Scientist: The target is a bacterial phospholipase D-like domain-containing protein, and the binder is a 70-residue miniprotein.
Target sequence: MNVLYRRIFKTKTTGVTTIQELLQSMFVAEVLQPGDEIWIVSPWISNVVLIDNRSGSFDAINPEWGRREIRLADVLVTLMNHGTKVRIVTRNDDSNDTFLSRISDAAREHGLEDQVAIHIHDQLHTKGILLTRCLLMGSMNLTYNGMVINDEWVEFSLDSHDLGRTRIEFARYRETA
Starting binder: RRRRRRRQLERLMRFYEEIGRRAEAAAADAADDDDDDDDNVGEIALVFFELFLQIKDAFGSFVERERRRQ

Backbone model:
Amino acid sequence: MNVLYRRIFKTKTTGVTTIQELLQSMFVAEVLQPGDEIWIVSPWISNVVLIDNRSGSFDAINPEWGRREIRLADVLVTLMNHGTKVRIVTRNDDSNDTFLSRISDAAREHGLEDQVAIHIHDQLHTKGILLTRCLLMGSMNLTYNGMVINDEWVEFSLDSHDLGRTRIEFARYRETA
Amino acid sequence: RRRRRRRQLERLMRFYEEIGRRAEAAAADAADDDDDDDDNVGEIALVFFELFLQIKDAFGSFVERERRRQ
């Protein structure tokens, strides 16, 4: 049994809660101990809910979040403010404009323009969330449909070898900023 | 203010300790099941438990950084 790796199959009726809890834990761990650089790779991307703070369990992480559902942009801005370079790789598609504008505007508002990089890759089909100590890859876009509606499979890894190889592959996207 | 910050940190730690205990218990229950299935909840619980161990380490670093900022 490999405790550092797991494949998860999700349908509309199975695995949605598991994926939601996994993503929440991944990003909480990153905010608690931020690294130098993270990658959000998704051909389609929206401001999805990541952390359920309606009960206040996560108030300590960022008191400014409030007791509400915490979305991707909230988390990424928090990481940028801690000094993390956030790299977003996505397609040139009008459906992405809302999120990309929101994150760019939020970065500008906080003086964090140097902490976010948006890389456009028109033929992108890869999906991956590479944080400092964990990696989620597979078929799922970081959108409501990917997280809730679609049948998806994802691979979750804590294995430093997997993370290192993925970091090398994603580093090639830096040249398109 | 310092007292409230400490209580918030303790609440967060208890939240993840409870999740870790639930994941460990689910893994133990799944180990007793004779029906072997690749989608076994116990195997997923073990991965979550390992992730919680990483969160516990990250929490220690977070608490130390918050102390130095004070």
Every structure and every effect on binding discussed here is computed; nothing is measured. The first step puts leucine in place of Ile55 in the binder. Worth it?

Colleague: Ile55 is in the binder's second helix. The model can't place the starting binder reliably on the target, so I can't say what Ile55 touches. Probably not worth it: binding is predicted to fall, and the baseline stays as it is. Leu55 has no trustworthy contacts either. The two side chains are equally greasy and differ mainly in shape, so the cause stays open.

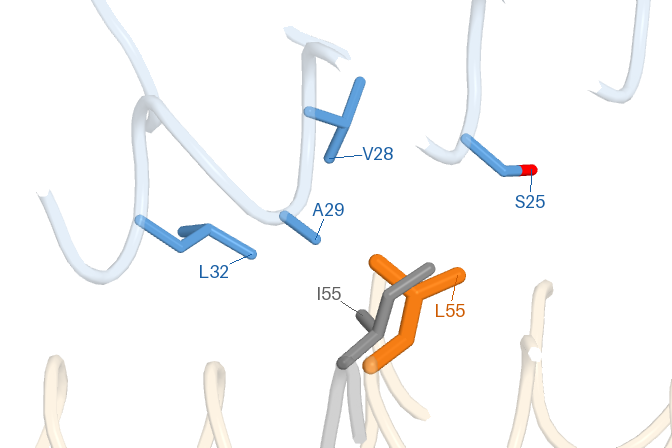
Leucine in place of Ile55, with the old side chain gray, the new one orange and the target's Ser25, Val28, Ala29 and Leu32 blue. These views use one predicted model apiece and draw its polar contacts as dashes; the text counts only contacts that most of the models share.

Scientist: Next step, same baseline: lysine in place of Ser61. Good or bad for binding?

Colleague: Ser61 is near the end of helix 2, again with no dependable contacts to read. Neither good nor bad, by prediction: binding comes out about the same, so the swap isn't carried forward. Lys61 can't be placed with confidence either. The added positive charge seems to find no strong partner or clash.

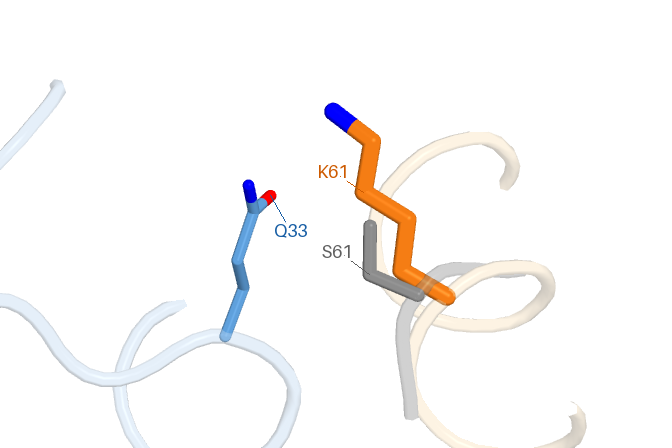
Lysine in place of Ser61, with the target's Gln33.

Scientist: Now a double swap: leucine in place of Arg11 and methionine in place of Ile55. I need a binder at least as good as the baseline. Does this one clear that bar?

Colleague: Arg11 is in helix 1 and Ile55 in helix 2, and neither has contacts I'd trust yet. No, the pair is predicted to fall short, and the baseline stands. The new side chains are no easier to place. One swap removes a charge and the other changes a greasy side chain's shape, and since they come together, neither can be blamed alone.

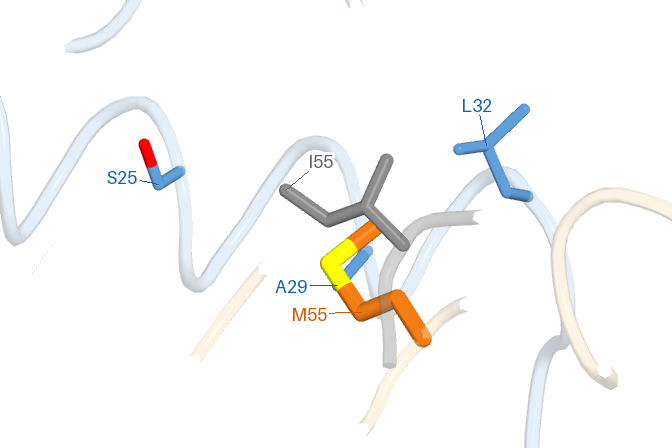
Methionine in place of Ile55, with the target's Ser25, Ala29 and Leu32.

Scientist: Does glutamine in place of Asp57 weaken binding?

Colleague: Asp57 is in helix 2, its surroundings still uncertain. No, predicted binding looks unaffected, and the baseline doesn't change. Gln57 shows no reliable contact. Losing the negative charge appears to cost nothing, which would fit a side chain that isn't doing much at the interface.

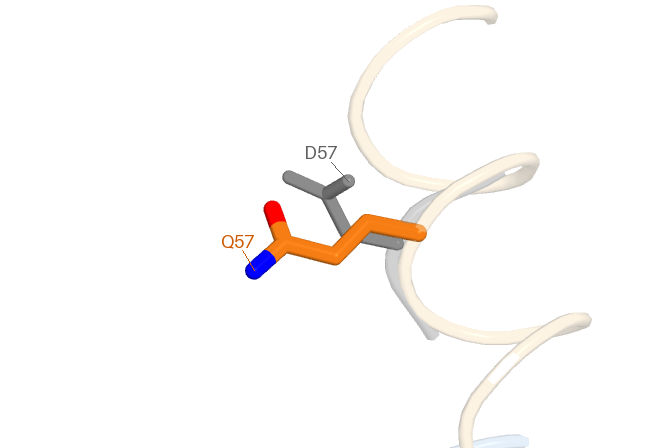
Glutamine in place of Asp57, with no target residue close enough to be drawn.

Scientist: Next, leucine in place of Phe59. What is the impact on binding strength?

Colleague: Phe59 is also in helix 2, with no contact I can vouch for. Binding strength is predicted to increase, so this becomes the new baseline. The binder can now be placed well enough to read some contacts, and Leu59 rests against the target's Leu32. A likely reason is that a smaller, greasy side chain suits that neighbor better than a bulky ring.

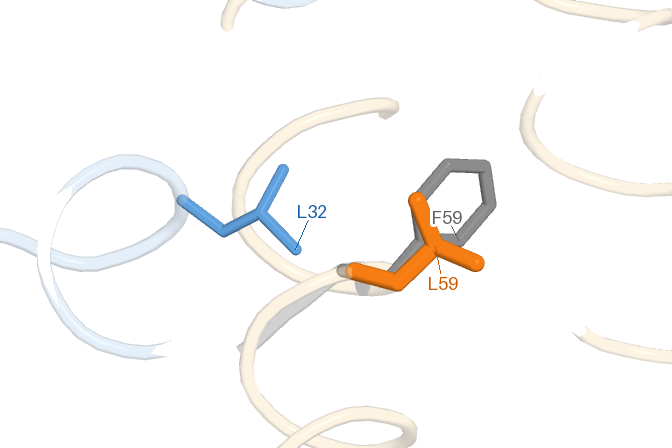
Leucine in place of Phe59, with the target's Leu32.

Scientist: On that new baseline, I'm thinking about glutamate in place of Leu46. Worth it?

Colleague: Leu46, in helix 2, lies against the target's Met1 and Val3, both greasy. Probably not: binding is predicted to fall, and the baseline is kept. With Glu46 the model no longer gives a contact I'd rely on. Putting a charge where a greasy side chain met greasy neighbors is the probable cause.

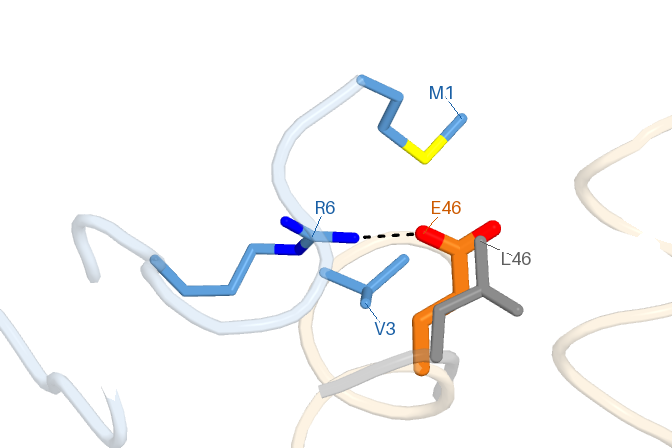
Glutamate in place of Leu46, with the target's Met1, Val3 and Arg6.

Scientist: Phenylalanine in place of Ile19: good or bad for binding?

Colleague: Ile19 is in helix 1 and has no lasting contact with the target. Good, according to the prediction, and the swap joins the baseline. Phe19 makes only a light contact with the target's Ser25. The larger side chain may simply reach further, but so slight a touch hardly accounts for the gain.

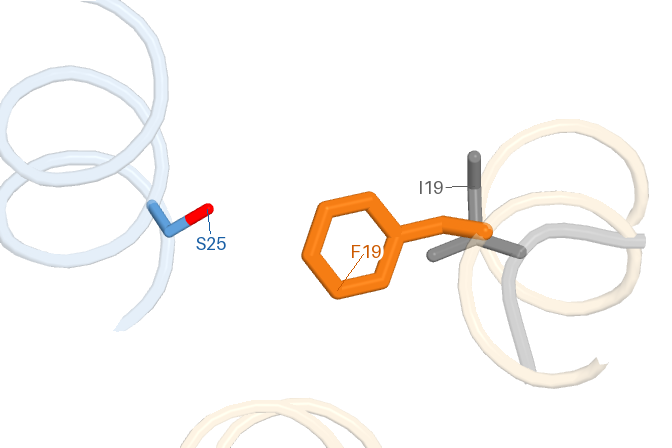
Phenylalanine in place of Ile19, with the target's Ser25.

Scientist: Another pair: asparagine in place of Glu43 and lysine in place of Arg69. Does it at least match the baseline?

Colleague: Glu43, in helix 2, touches the target's Met1 and Arg6 and forms a salt bridge with Arg6. Arg69, near the binder's end, has no steady contact. Yes, the pair is predicted to surpass the baseline, and both swaps are kept. That's surprising on paper, because Asn43 only grazes Arg6 and the salt bridge is gone. Lys69 still touches nothing steadily, while the binder's Gln54 now rests on the target's Arg133. These contacts don't explain the gain, and the two swaps aren't separated.

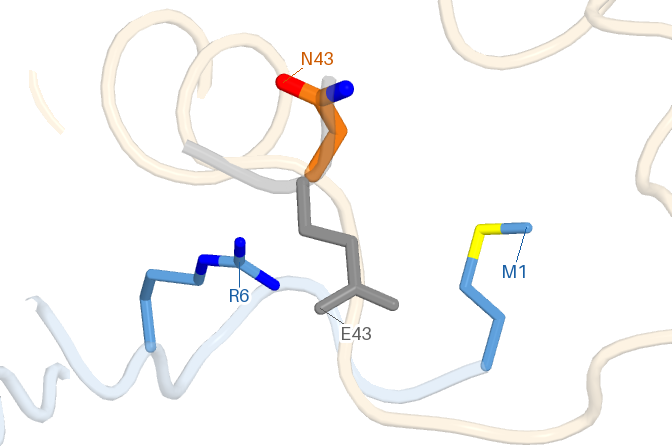
Asparagine in place of Glu43, with the target's Met1 and Arg6.

Scientist: Does tyrosine in place of Leu51 weaken binding?

Colleague: Leu51 is in helix 2, against the target's Ser25 and Phe156. Yes, and by a wide margin in the prediction, so the baseline stays put. Tyr51 actually touches more: Ser25, Met26, Phe156 and Leu158, with a hydrogen bond to the backbone of Ser25. The backbone of the binder's Asn43 also gains a hydrogen bond to Arg6. But Gln54 loses both its contact with the target's Arg133 and its hydrogen bond to that residue's backbone, and Leu46 lets go of Val3. Perhaps the bulkier, more polar side chain fits poorly here and disturbs its neighbors.

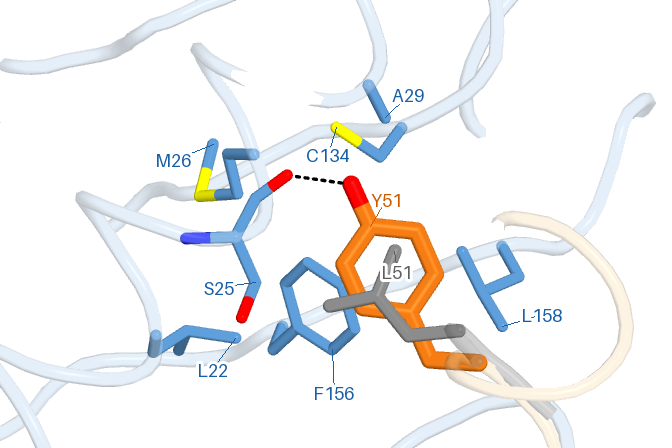
Tyrosine in place of Leu51, with the target's Leu22, Ser25, Met26, Ala29, Cys134, Phe156 and Leu158.

Scientist: Tyrosine again, this time in place of Phe15. What does it do to binding strength?

Colleague: Phe15 is in helix 1, against the target's Ser57 and Phe58. Binding strength is predicted to increase, and the swap is carried forward. Tyr15 keeps both contacts and adds a hydrogen bond to the target's Gln24. Elsewhere, Asn40 now touches Phe9 and hydrogen-bonds to its backbone, and Asn43 hydrogen-bonds to Arg6. In exchange, Ile44 loses Arg6 and Leu46 loses Met1. The likely benefit is that the ring stays while its new hydroxyl finds a polar partner.

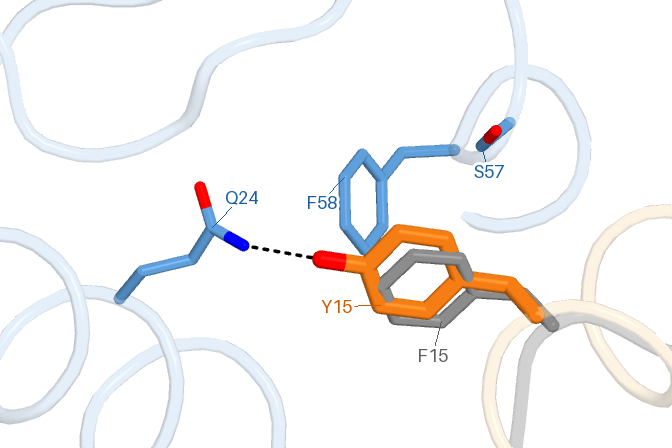
Tyrosine in place of Phe15, with the target's Gln24, Ser57 and Phe58.

Scientist: The baseline has changed since glutamate in place of Leu46 came up. Is it worth it now?

Colleague: Leu46 now lies against the target's Arg6, so a negative charge might look attractive. Probably not, though: binding is again predicted to fall, and the baseline holds. Glu46 does form a salt bridge with Arg6 and touches Val3. But Asn40 loses its contact and hydrogen bond at Phe9, and Asn43 loses its hydrogen bond to Arg6. It seems the new charge pairing doesn't repay the lost greasy side chain and those polar contacts.

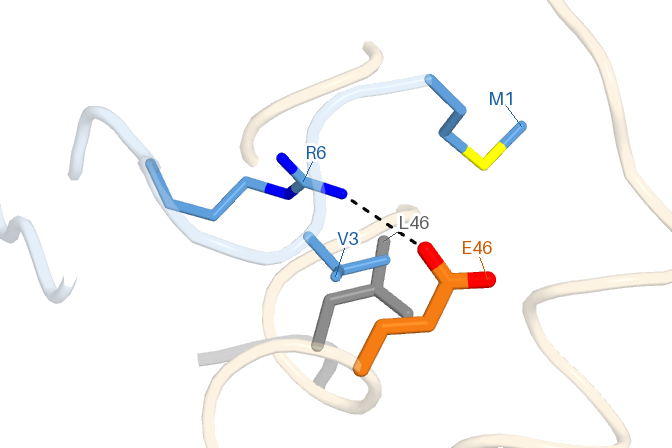
Glutamate in place of Leu46 on the updated binder, with the target's Met1, Val3 and Arg6.

Scientist: Good or bad for binding: lysine in place of Glu24?

Colleague: Glu24 is toward the end of helix 1, with no steady contact to the target. Neither, by prediction; binding stays about the same and the baseline is unchanged. Lys24 makes no steady contact either. Even a reversal of charge seems to matter little this far from the target.

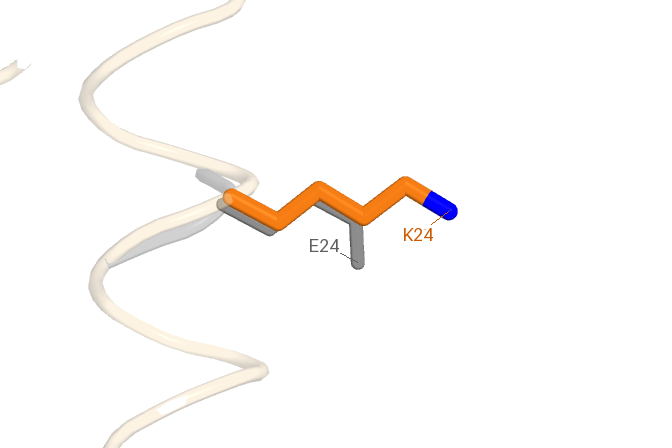
Lysine in place of Glu24, with no target residue close enough to be drawn.

Scientist: Glycine in place of Asp35. Does that variant hold level with the baseline?

Colleague: Asp35 is in the loop joining the helices and touches nothing steadily. Yes, it's predicted to match the baseline, though not to beat it, so it isn't adopted. Gly35 has no steady contact either, which probably explains the flat result.

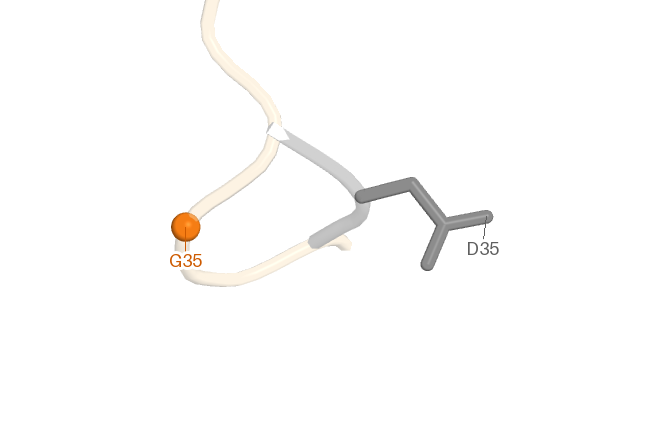
Glycine in place of Asp35, with the old binder laid onto the new pose and no target residue close enough to be drawn.

Scientist: Does serine in place of Val47 weaken binding?

Colleague: Val47 is in helix 2, against the target's Arg6, Ile8 and Phe156. Yes, the predicted loss is large, and the baseline stays. Ser47 only brushes Arg6. Asn40 also loses its contact and hydrogen bond at Phe9, and Asn43 its hydrogen bond to Arg6. Serine is smaller and polar, so it likely can't fill a greasy spot beside Ile8 and Phe156.

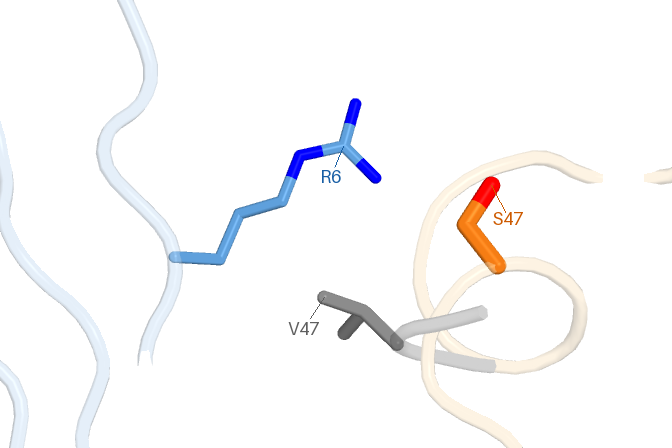
Serine in place of Val47, with the old binder laid onto the new pose and the target's Arg6.

Scientist: And tyrosine in place of Leu59, the residue that replaced Phe59? How does binding strength change?

Colleague: Leu59 rests on the target's Leu32. Binding strength is predicted to decrease, so leucine stays. Tyr59 makes only a faint contact with Leu32, and the binder's Leu12 shifts from the target's Ile61 to Leu32. As with the original phenylalanine, a bulky ring seems to suit this spot less well than leucine.

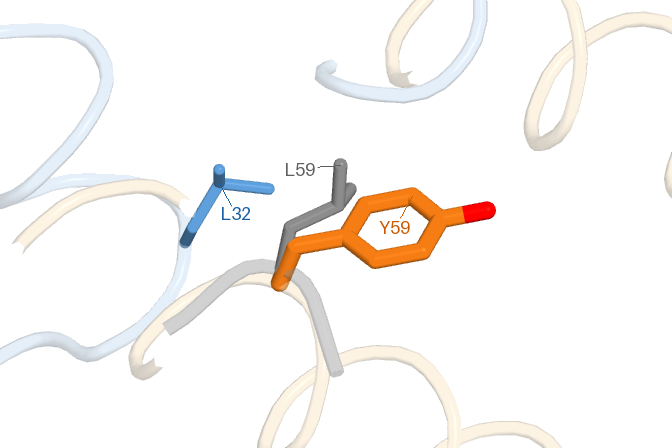
Tyrosine in place of Leu59, with the target's Leu32.

Scientist: So which design comes out on top?

Colleague: The baseline from the Phe15 step. It carries Tyr15, Phe19, Asn43, Leu59 and Lys69, and its predicted binding is far better than the start's, with a confidently modelled interface.
Final design: RRRRRRRQLERLMRYYEEFGRRAEAAAADAADDDDDDDDNVGNIALVFFELFLQIKDALGSFVERERRKQ

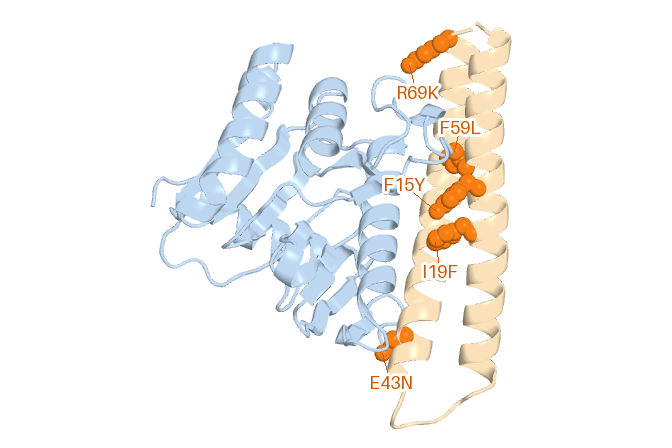
The whole final complex, with the target pale blue, the binder pale orange and the side chains that differ from the start as orange spheres.

Scientist: What does this target want from a binder?

Colleague: The predictions favor two helices with a greasy core and polar contacts around it. In helix 2, keep Val47 against the target's Ile8 and Phe156, and Leu51 against Met26 and Phe156. Serine at 47 and tyrosine at 51 bring the heaviest predicted losses. Position 59 favors leucine beside Leu32 over either aromatic ring tried. Position 46 also favors leucine; glutamate does worse there twice, even with a salt bridge.

In helix 1, position 15 favors an aromatic ring that can also hydrogen-bond, as tyrosine does with Gln24. Leu12 and Tyr16 add greasy contacts with Phe58, though neither is tested by a swap.

For polar contacts, Asn40 reaches the backbone of Phe9, Gln54 that of Arg133, and Asn43 bonds with Arg6. Asparagine at 43 arrives together with Lys69, so its own share is unknown. Ile55 is best left alone: leucine does worse, and methionine is only tried alongside another swap. Positions 24 and 35, away from the target, tolerate change but offer no predicted gain from the swaps tried. Above all, avoid putting charge, extra polarity or bulk into the greasy core of helix 2.